# Editing an antibody against a clostridial BRCT domain

A tryptophan on a short helix is the landmark of this site, with an arginine on one side and a glutamate on the other. The target is a BRCT domain-containing protein from Clostridium, and the sequence shown may be just one domain of it. The binder is an antibody Fv.

Target sequence: MTEVMIDRVDSRNFNYDEGRKTLENEVVVFTGRGFTVRWELAQFARNCRAKVESTVTSRTTLLIVGEKPGGKLIKAKKMGCKIISCDDFYNILMGKDEENDIKEIELSLDILNI

Starting design: VH: QVQLQESGPGLVKPSETLSLTCTVSGGSISNPNYFWGWIRQPPGKGLEWIGSISQFGLTTYNPSLKSRVTISVDTSKNQFSLKMNSMTAADTAVYYCARIHVIELDYDSDTQIVYFDYWGQGTLVTVSS VL: QSALTQPPSVSGAPGQRVAISCTGSSAYIGDSTYIHWYQQLPRTAPKLLIYGGTNRASGVPDRFSGSQSGTSASLVITGLQPEDEADYFCQSVDPSTKVFVFGTGTKVTVL

Predicted complex (target, then binder):
Amino acid sequence: MTEVMIDRVDSRNFNYDEGRKTLENEVVVFTGRGFTVRWELAQFARNCRAKVESTVTSRTTLLIVGEKPGGKLIKAKKMGCKIISCDDFYNILMGKDEENDIKEIELSLDILNI
Amino acid sequence: QVQLQESGPGLVKPSETLSLTCTVSGGSISNPNYFWGWIRQPPGKGLEWIGSISQFGLTTYNPSLKSRVTISVDTSKNQFSLKMNSMTAADTAVYYCARIHVIELDYDSDTQIVYFDYWGQGTLVTVSS
Amino acid sequence: QSALTQPPSVSGAPGQRVAISCTGSSAYIGDSTYIHWYQQLPRTAPKLLIYGGTNRASGVPDRFSGSQSGTSASLVITGLQPEDEADYFCQSVDPSTKVFVFGTGTKVTVL
């Protein structure tokens, strides 16, 4: 039996103090599927003192985009909101710069020889 | 097929702490579509949800038990655990662990279906002096 | 005082139809919530029977069906069999608090 991909995400490694430097006072909306269920993603953002709303409005400052995003993405682009991926959001929670994330993942895979 | 198995003592003295572990096999506890829960059933009575935990360590507890319950997860061992302080005779029950399946119906709404799809066999915990 | 109420017992002869109600406040049964049903045979763990109000879990016979409307849900067993003698529980989750609640339970007796 082939093992289903296991995504080991451990919130013990989240650095909310560092995440707050990026996310505090942002008005955040989520669209599409992220690395976990919506209410957990929302709680992680709130732990960084972001405000989470369900719809894109003129108050919205940040859209976080997962897989298969809906009409919220179109509206956010039209309004000029800042848009990041859910992977970028994960890296903010980890306290890492966005540009280092891909390099760290690739190095880890290479080292594991998997 | 995923299987869940409770382990821990079957007898606890009054005022002491219950500690139970659920071992998950045939599937990963780190799958984001699942939460992990504890439920109990006093002999001859109904089911009472105790609490749940995600692979990320986020917990939700039954408000009536919250002051004395701690649920934890160890993804490296594929296990999650229950601690319940200050046990009394009223806490005598069969304790079950279970997998909670979360189905998101619309990724742009918060509409979800949330239920227990697989249960452990249960372990009887008796509180007696 | 449970948030979800079921009749304590129902009975029927083999081949008959029985229905089990599950009622509660709009926080637990309403437009944004779904009722799930579990069968518990004597001295065994509960087993998922119906999820999402109407969907049968894998391996559950067609004689089991669920429905949900307003603040009420129902589990119906047609063609009642002796092996259906068990306890049945409904379950919901409050969408705002993420608190899970079980119904009070119904014993089905096959006469």

All structures and outcomes here come from computation, and none has been measured at the bench. Numbering runs sequentially along each chain and follows no antibody scheme.

The tryptophan is target Trp39. At the start it touches heavy-chain Phe35, Gln112 and Val114, along with light-chain Lys98. Heavy-chain CDR-H2 covers target Glu40 and Phe44, while CDR-H3 runs past target Val37 and Arg38 toward Gly70 and Lys72. Each trial edits the running best and is compared with it.

## Trial 1: heavy-chain S30Y

Heavy-chain S30Y leaves the ranking about where it was. This CDR-H1 serine only grazes target Ile6 and Asp7. A tyrosine could offer the isoleucine more surface, but the variant cannot be placed with confidence, so no new contact can be claimed. The starting design stays.

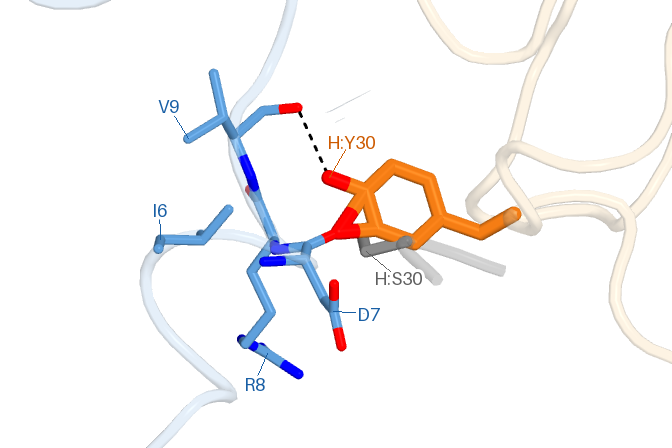
Heavy-chain S30Y near target Ile6, Asp7, Arg8 and Val9, with the old side chain gray, the new one orange and target residues blue. Throughout, dashed lines are the polar contacts of just the one model drawn; some don't hold up in repeat predictions, and the text doesn't count them.

## Trial 2: heavy-chain Q55L and V114L

With heavy-chain Q55L and V114L together, the design ranks lower. Gln55 in CDR-H2 lies at the fringe of target Val9, and Val114 in CDR-H3 rests against target Trp39. The model gives no reliable placement for the leucines, and this trial cannot divide the loss between them. Both are dropped.

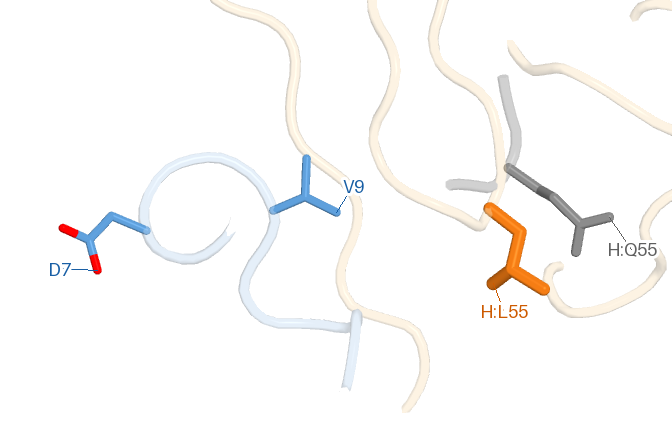
Heavy-chain Q55L beside target Asp7 and Val9.

## Trial 3: light-chain K98M

Light-chain K98M is predicted to improve binding. Both the old and new CDR-L3 side chains lie against target Trp39, but methionine does so without a charge, which probably suits the indole ring in this setting. The pose also shifts: heavy-chain Leu58 and Thr60 now reach the tryptophan, while heavy-chain Val114 leaves it. K98M enters the running best.

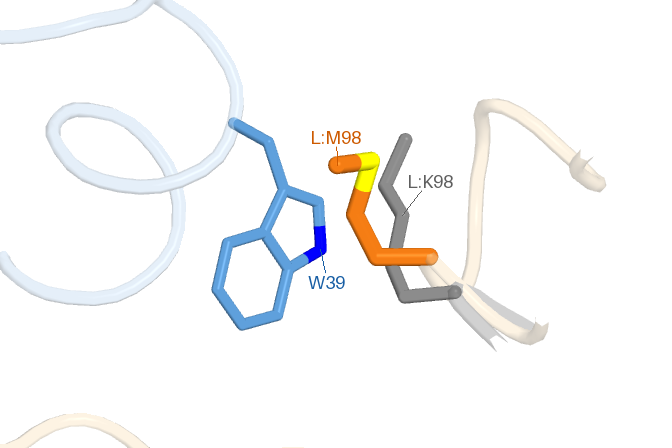
Light-chain K98M next to target Trp39.

## Trial 4: heavy-chain L58M

Heavy-chain L58M ranks about level with the running best. Leu58 in CDR-H2 sits against target Trp39, Glu40, Gln43 and Phe44. Methionine keeps these partners and extends to target Val9, but the pose moves and heavy-chain Phe56 loses touch with target Glu40. Either flexible, nonpolar side chain seems to serve, and leucine stays.

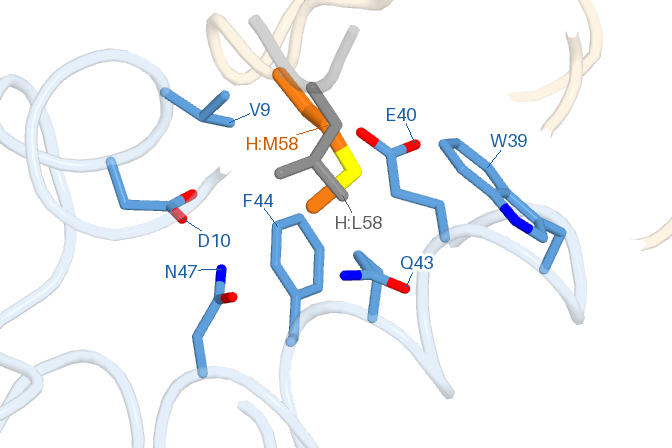
Heavy-chain L58M among target Val9, Trp39, Glu40, Gln43 and Phe44.

## Trial 5: heavy-chain T60K

The heavy-chain T60K variant is predicted to bind more weakly. Thr60 is the CDR-H2 residue that has recently come to rest on target Trp39. The lysine variant's pose is uncertain, so it is only an inference that a long, charged side chain fits poorly beside the ring. Threonine is retained.

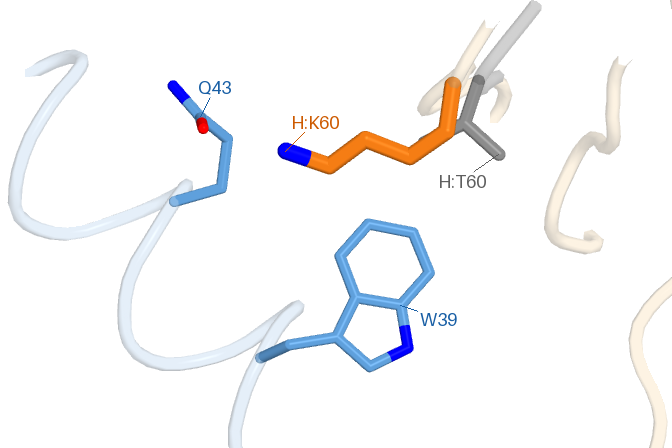
Heavy-chain T60K near target Trp39 and Gln43.

## Trial 6: heavy-chain F56L

Heavy-chain F56L ranks higher. Phe56 in CDR-H2 contacts target Thr36, Glu40 and Phe44, and its backbone hydrogen-bonds to target Ser11. Leucine holds on to just Glu40 and Phe44, so the contacts do not explain the gain. A smaller side chain may fit more easily than a rigid ring. F56L is carried forward.

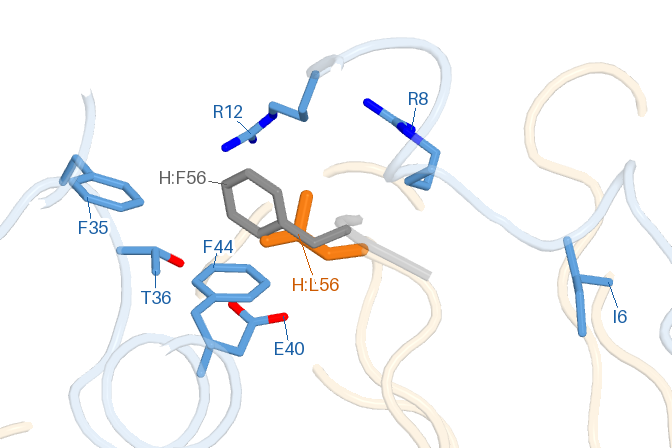
Heavy-chain F56L with target Ile6, Thr36, Glu40 and Phe44.

## Trial 7: heavy-chain L58K

Heavy-chain L58K is predicted to impair binding severely. It replaces the leucine that lies between target Trp39 and Phe44, and no trustworthy pose emerges. Target Glu40 is close enough to look like a charge partner, but the cost of covering a lysine's charge in this largely nonpolar spot probably outweighs any attraction. The edit is discarded.

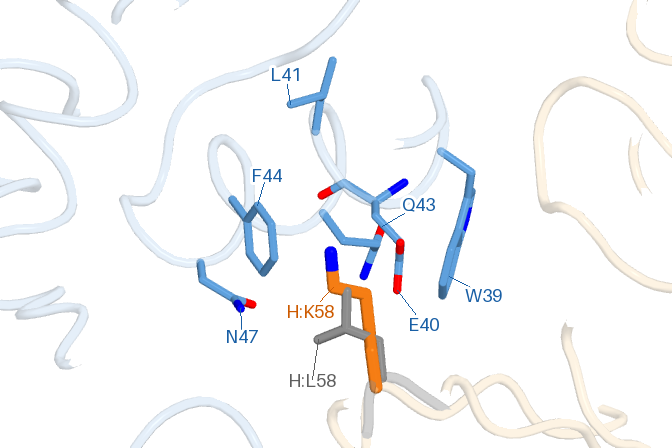
Heavy-chain L58K, laid onto the earlier design's pose, with target Trp39, Glu40, Gln43 and Phe44.

## Trial 8: heavy-chain E104D

After heavy-chain E104D, the design is predicted to bind more tightly. Glutamate and aspartate at this CDR-H3 position both touch target Val37 and hydrogen-bond to the backbone of target Arg38. The shorter acid may make that bond with less flexibility to give up. Elsewhere, the backbone of light-chain Ser96 gains a hydrogen bond to target Trp39, which could also contribute. E104D joins the running best.

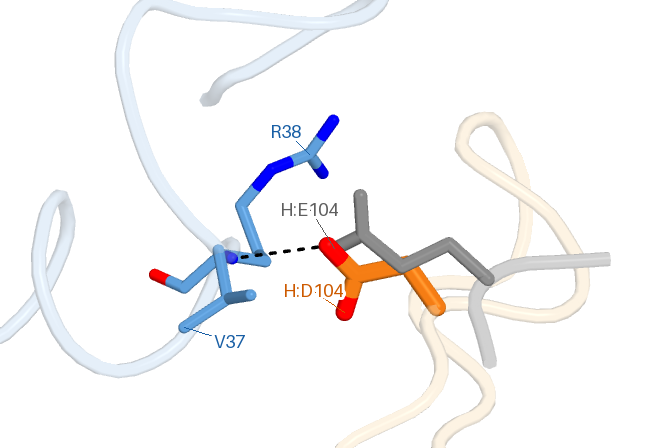
Heavy-chain E104D beside target Val37 and Arg38.

## Trial 9: heavy-chain Q55L

On its own, heavy-chain Q55L makes no clear difference to the ranking. By now Gln55 hydrogen-bonds to target Thr36 and Glu40, whereas leucine only brushes Glu40. Those bonds appear to be worth little overall, perhaps because water can satisfy the same groups. The result casts suspicion on V114L in trial 2, although the design has changed since then. Glutamine stays.

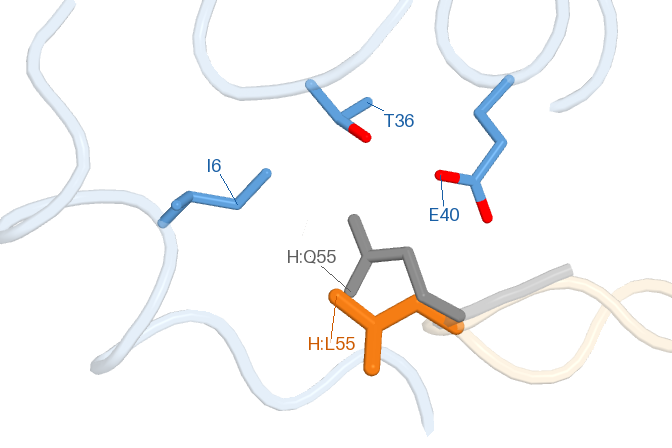
Heavy-chain Q55L near target Ile6, Thr36 and Glu40.

## Trial 10: heavy-chain G57R and light-chain S96T

The pairing of heavy-chain G57R with light-chain S96T ranks better. Gly57 in CDR-H2 has only a marginal contact with target Glu40, and the new arginine lies against target Arg12 despite their like charges. In CDR-L3, Thr96 keeps the backbone hydrogen bond that serine makes to target Trp39 and adds one to target Arg46.

Heavy-chain Leu56 also reaches target Ile6, while heavy-chain Gln55 loses its bond to target Thr36. Neither edit is tried alone, so the credit belongs to the pair, and both go forward.

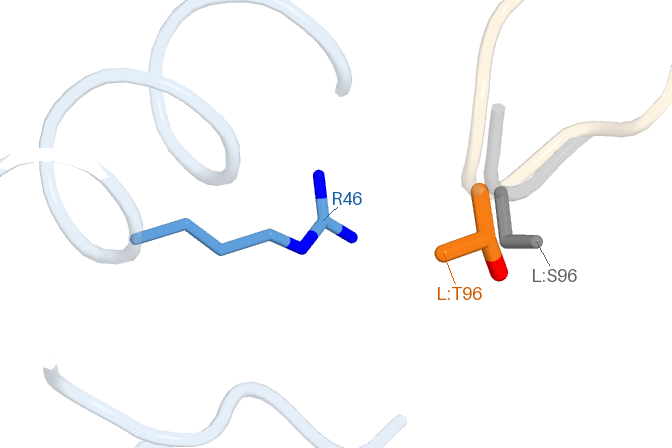
Light-chain S96T beside target Arg46.

## Trial 11: heavy-chain L56F

Restoring phenylalanine with heavy-chain L56F ranks worse. Leu56 now nestles among target Ile6, Val9, Thr36, Glu40 and Phe44, with its backbone bonded to target Ser11 and Glu40. Phenylalanine keeps most of this, but trades contact with Ile6 for contact with Ser11. Leucine has come out ahead in both directions and in different backgrounds, which suggests that its shape suits this hollow. It remains in place.

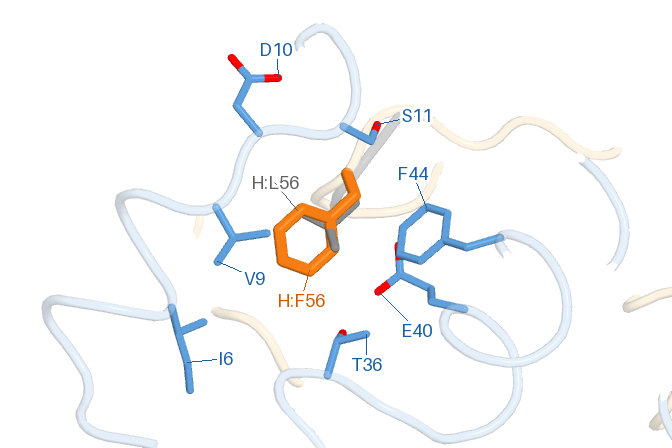
Heavy-chain L56F among target Ile6, Val9, Ser11, Thr36, Glu40 and Phe44.

## Trial 12: heavy-chain Q112F

Predicted binding is essentially unchanged by heavy-chain Q112F. Gln112 in CDR-H3 skims target Arg38 and Trp39, and phenylalanine settles more fully against the tryptophan. Heavy-chain Gln55 regains its bond to target Thr36, heavy-chain Leu56 meets target Phe35, and heavy-chain Arg57 parts from target Arg12. An extra ring beside Trp39 brings no net benefit here, and the edit is not kept.

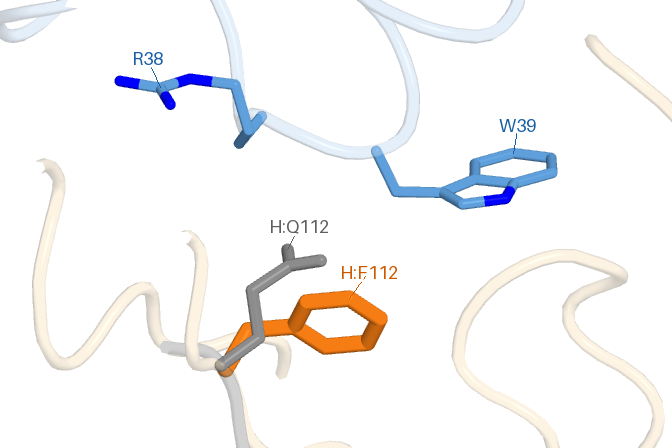
Heavy-chain Q112F next to target Arg38 and Trp39.

## Trial 13: heavy-chain L58Y

Heavy-chain L58Y ranks far lower. Tyrosine keeps leucine's contacts with target Gln43 and Phe44 and forms hydrogen bonds to target Asn47 and, through its backbone, Ser11. However, it gives up target Trp39 and Glu40. Its neighbours are disturbed too: heavy-chain Ser54 no longer presses against Glu40, and heavy-chain Leu56 loses target Ile6 and its backbone bond to Glu40.

The ring seems too bulky for a space that accepts leucine or methionine, and the new hydrogen bonds do not compensate. The running best is unchanged.

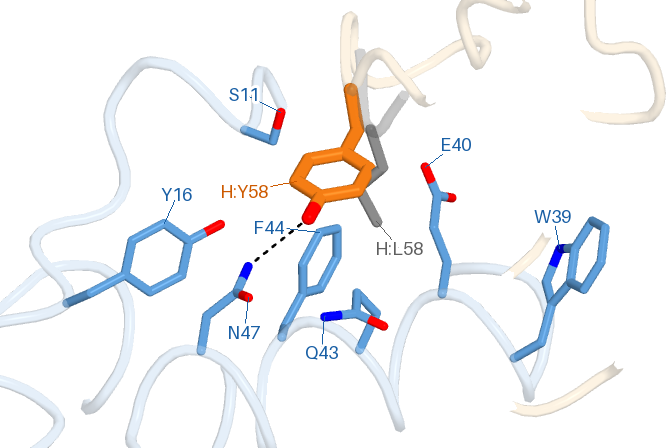
Heavy-chain L58Y with target Ser11, Trp39, Glu40, Gln43, Phe44 and Asn47.

## Trial 14: heavy-chain P32G

Tighter binding is predicted for heavy-chain P32G. Pro32 in CDR-H1 touches target Ile6, while glycine makes no lasting contact with the target. Heavy-chain Gln55 recovers its bond to target Thr36, but trials 9 and 12 suggest that this bond counts for little. The contacts leave the gain largely unexplained, though removing proline's backbone constraint may let the loops settle better. P32G is adopted.

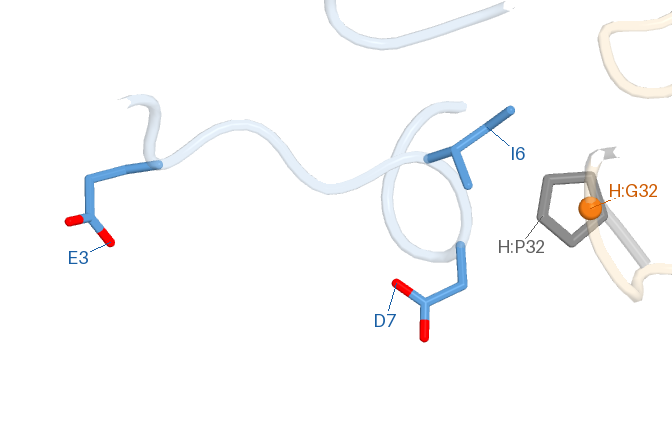
Heavy-chain P32G near target Glu3, Ile6 and Asp7.

## Trial 15: heavy-chain Y107N

Heavy-chain Y107N is predicted to impair binding. Tyr107 in CDR-H3 lies along target Gly32 and Arg33, with its backbone hydrogen-bonded to target Arg38. Asparagine keeps that bond and the glycine contact, and adds a bond between its own backbone and that of target Gly32, but loses Arg33. Heavy-chain Leu56 and Asp108 also gain contacts, with target Phe35 and Lys72 respectively. A broad ring against the arginine is probably worth more than these additions, and tyrosine stays.

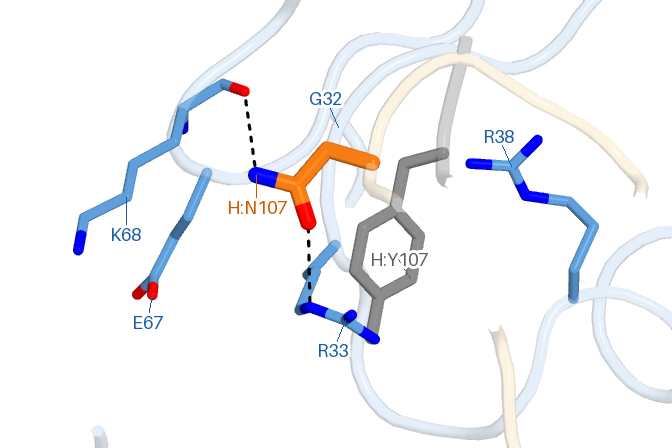
Heavy-chain Y107N beside target Gly32, Arg33 and Arg38.

## Trial 16: light-chain T97N

With light-chain T97N, the design ranks much worse. Thr97 in CDR-L3 has only a glancing contact with target Trp39, and asparagine has no consistent target partner. The wider changes are larger. Light-chain Val93 and Phe100 meet the tryptophan as heavy-chain Leu58 loses it. Heavy-chain Leu56 gains a backbone-to-backbone bond with target Ser11, but loses target Ile6 and its backbone bond to Glu40. Threonine may help hold a loop shape on which the rest of the interface depends. The edit is dropped.

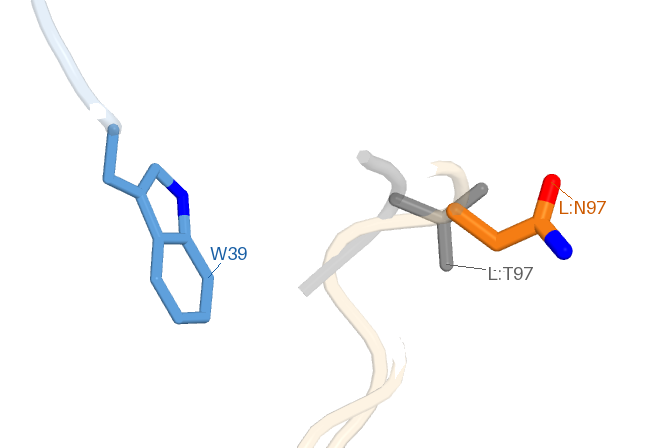
Light-chain T97N near target Trp39.

## The final design

The best design overall is the one from trial 14. It carries heavy-chain P32G, F56L, G57R and E104D, with light-chain S96T and K98M. It ranks far higher than the start, and its interface is predicted with confidence.

Final design: VH: QVQLQESGPGLVKPSETLSLTCTVSGGSISNGNYFWGWIRQPPGKGLEWIGSISQLRLTTYNPSLKSRVTISVDTSKNQFSLKMNSMTAADTAVYYCARIHVIDLDYDSDTQIVYFDYWGQGTLVTVSS VL: QSALTQPPSVSGAPGQRVAISCTGSSAYIGDSTYIHWYQQLPRTAPKLLIYGGTNRASGVPDRFSGSQSGTSASLVITGLQPEDEADYFCQSVDPTTMVFVFGTGTKVTVL

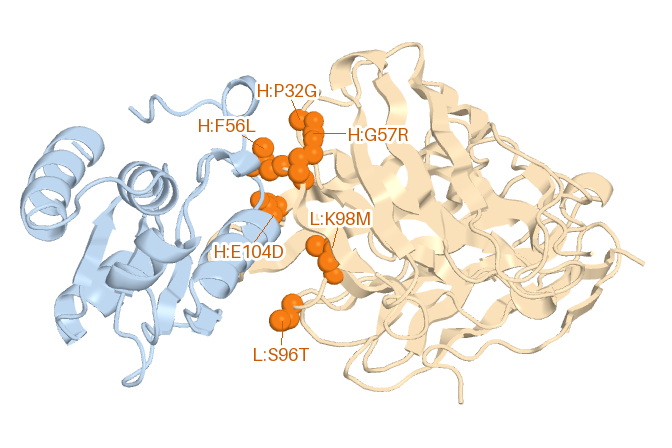
The whole final complex, with the target pale blue, the binder pale orange and the side chains that differ from the start shown as orange spheres.

## What this target wants from a binder

The predictions favor uncharged side chains around target Trp39. Heavy-chain Phe35, Leu58 and Thr60 and light-chain Met98 surround it, while the backbone of light-chain Thr96 bonds to it and to target Arg46.

Toward target Phe44, they favor medium-sized nonpolar residues: leucine over phenylalanine at heavy-chain position 56, and leucine or methionine at 58. Heavy-chain Ser54 and Gln55 hydrogen-bond to target Glu40, although the glutamine appears replaceable.

In CDR-H3, the models prefer the short acid Asp104 at the backbone of target Arg38, and the ring of Tyr107 against target Arg33. Heavy-chain Asp108 bonds to target Thr31 and the Gly71–Lys72 stretch, and heavy-chain Asp110 forms salt bridges with target Arg38 and Lys72. Neither of these last two aspartates is tested by an edit.

Residues with little direct contact also affect the ranking, which favors glycine over proline at heavy-chain position 32 and threonine over asparagine at light-chain position 97. The predictions argue against lysine at heavy-chain 58 or 60 or light-chain 98, against tyrosine at heavy-chain 58, and against giving up a well-placed nonpolar contact for extra hydrogen bonds.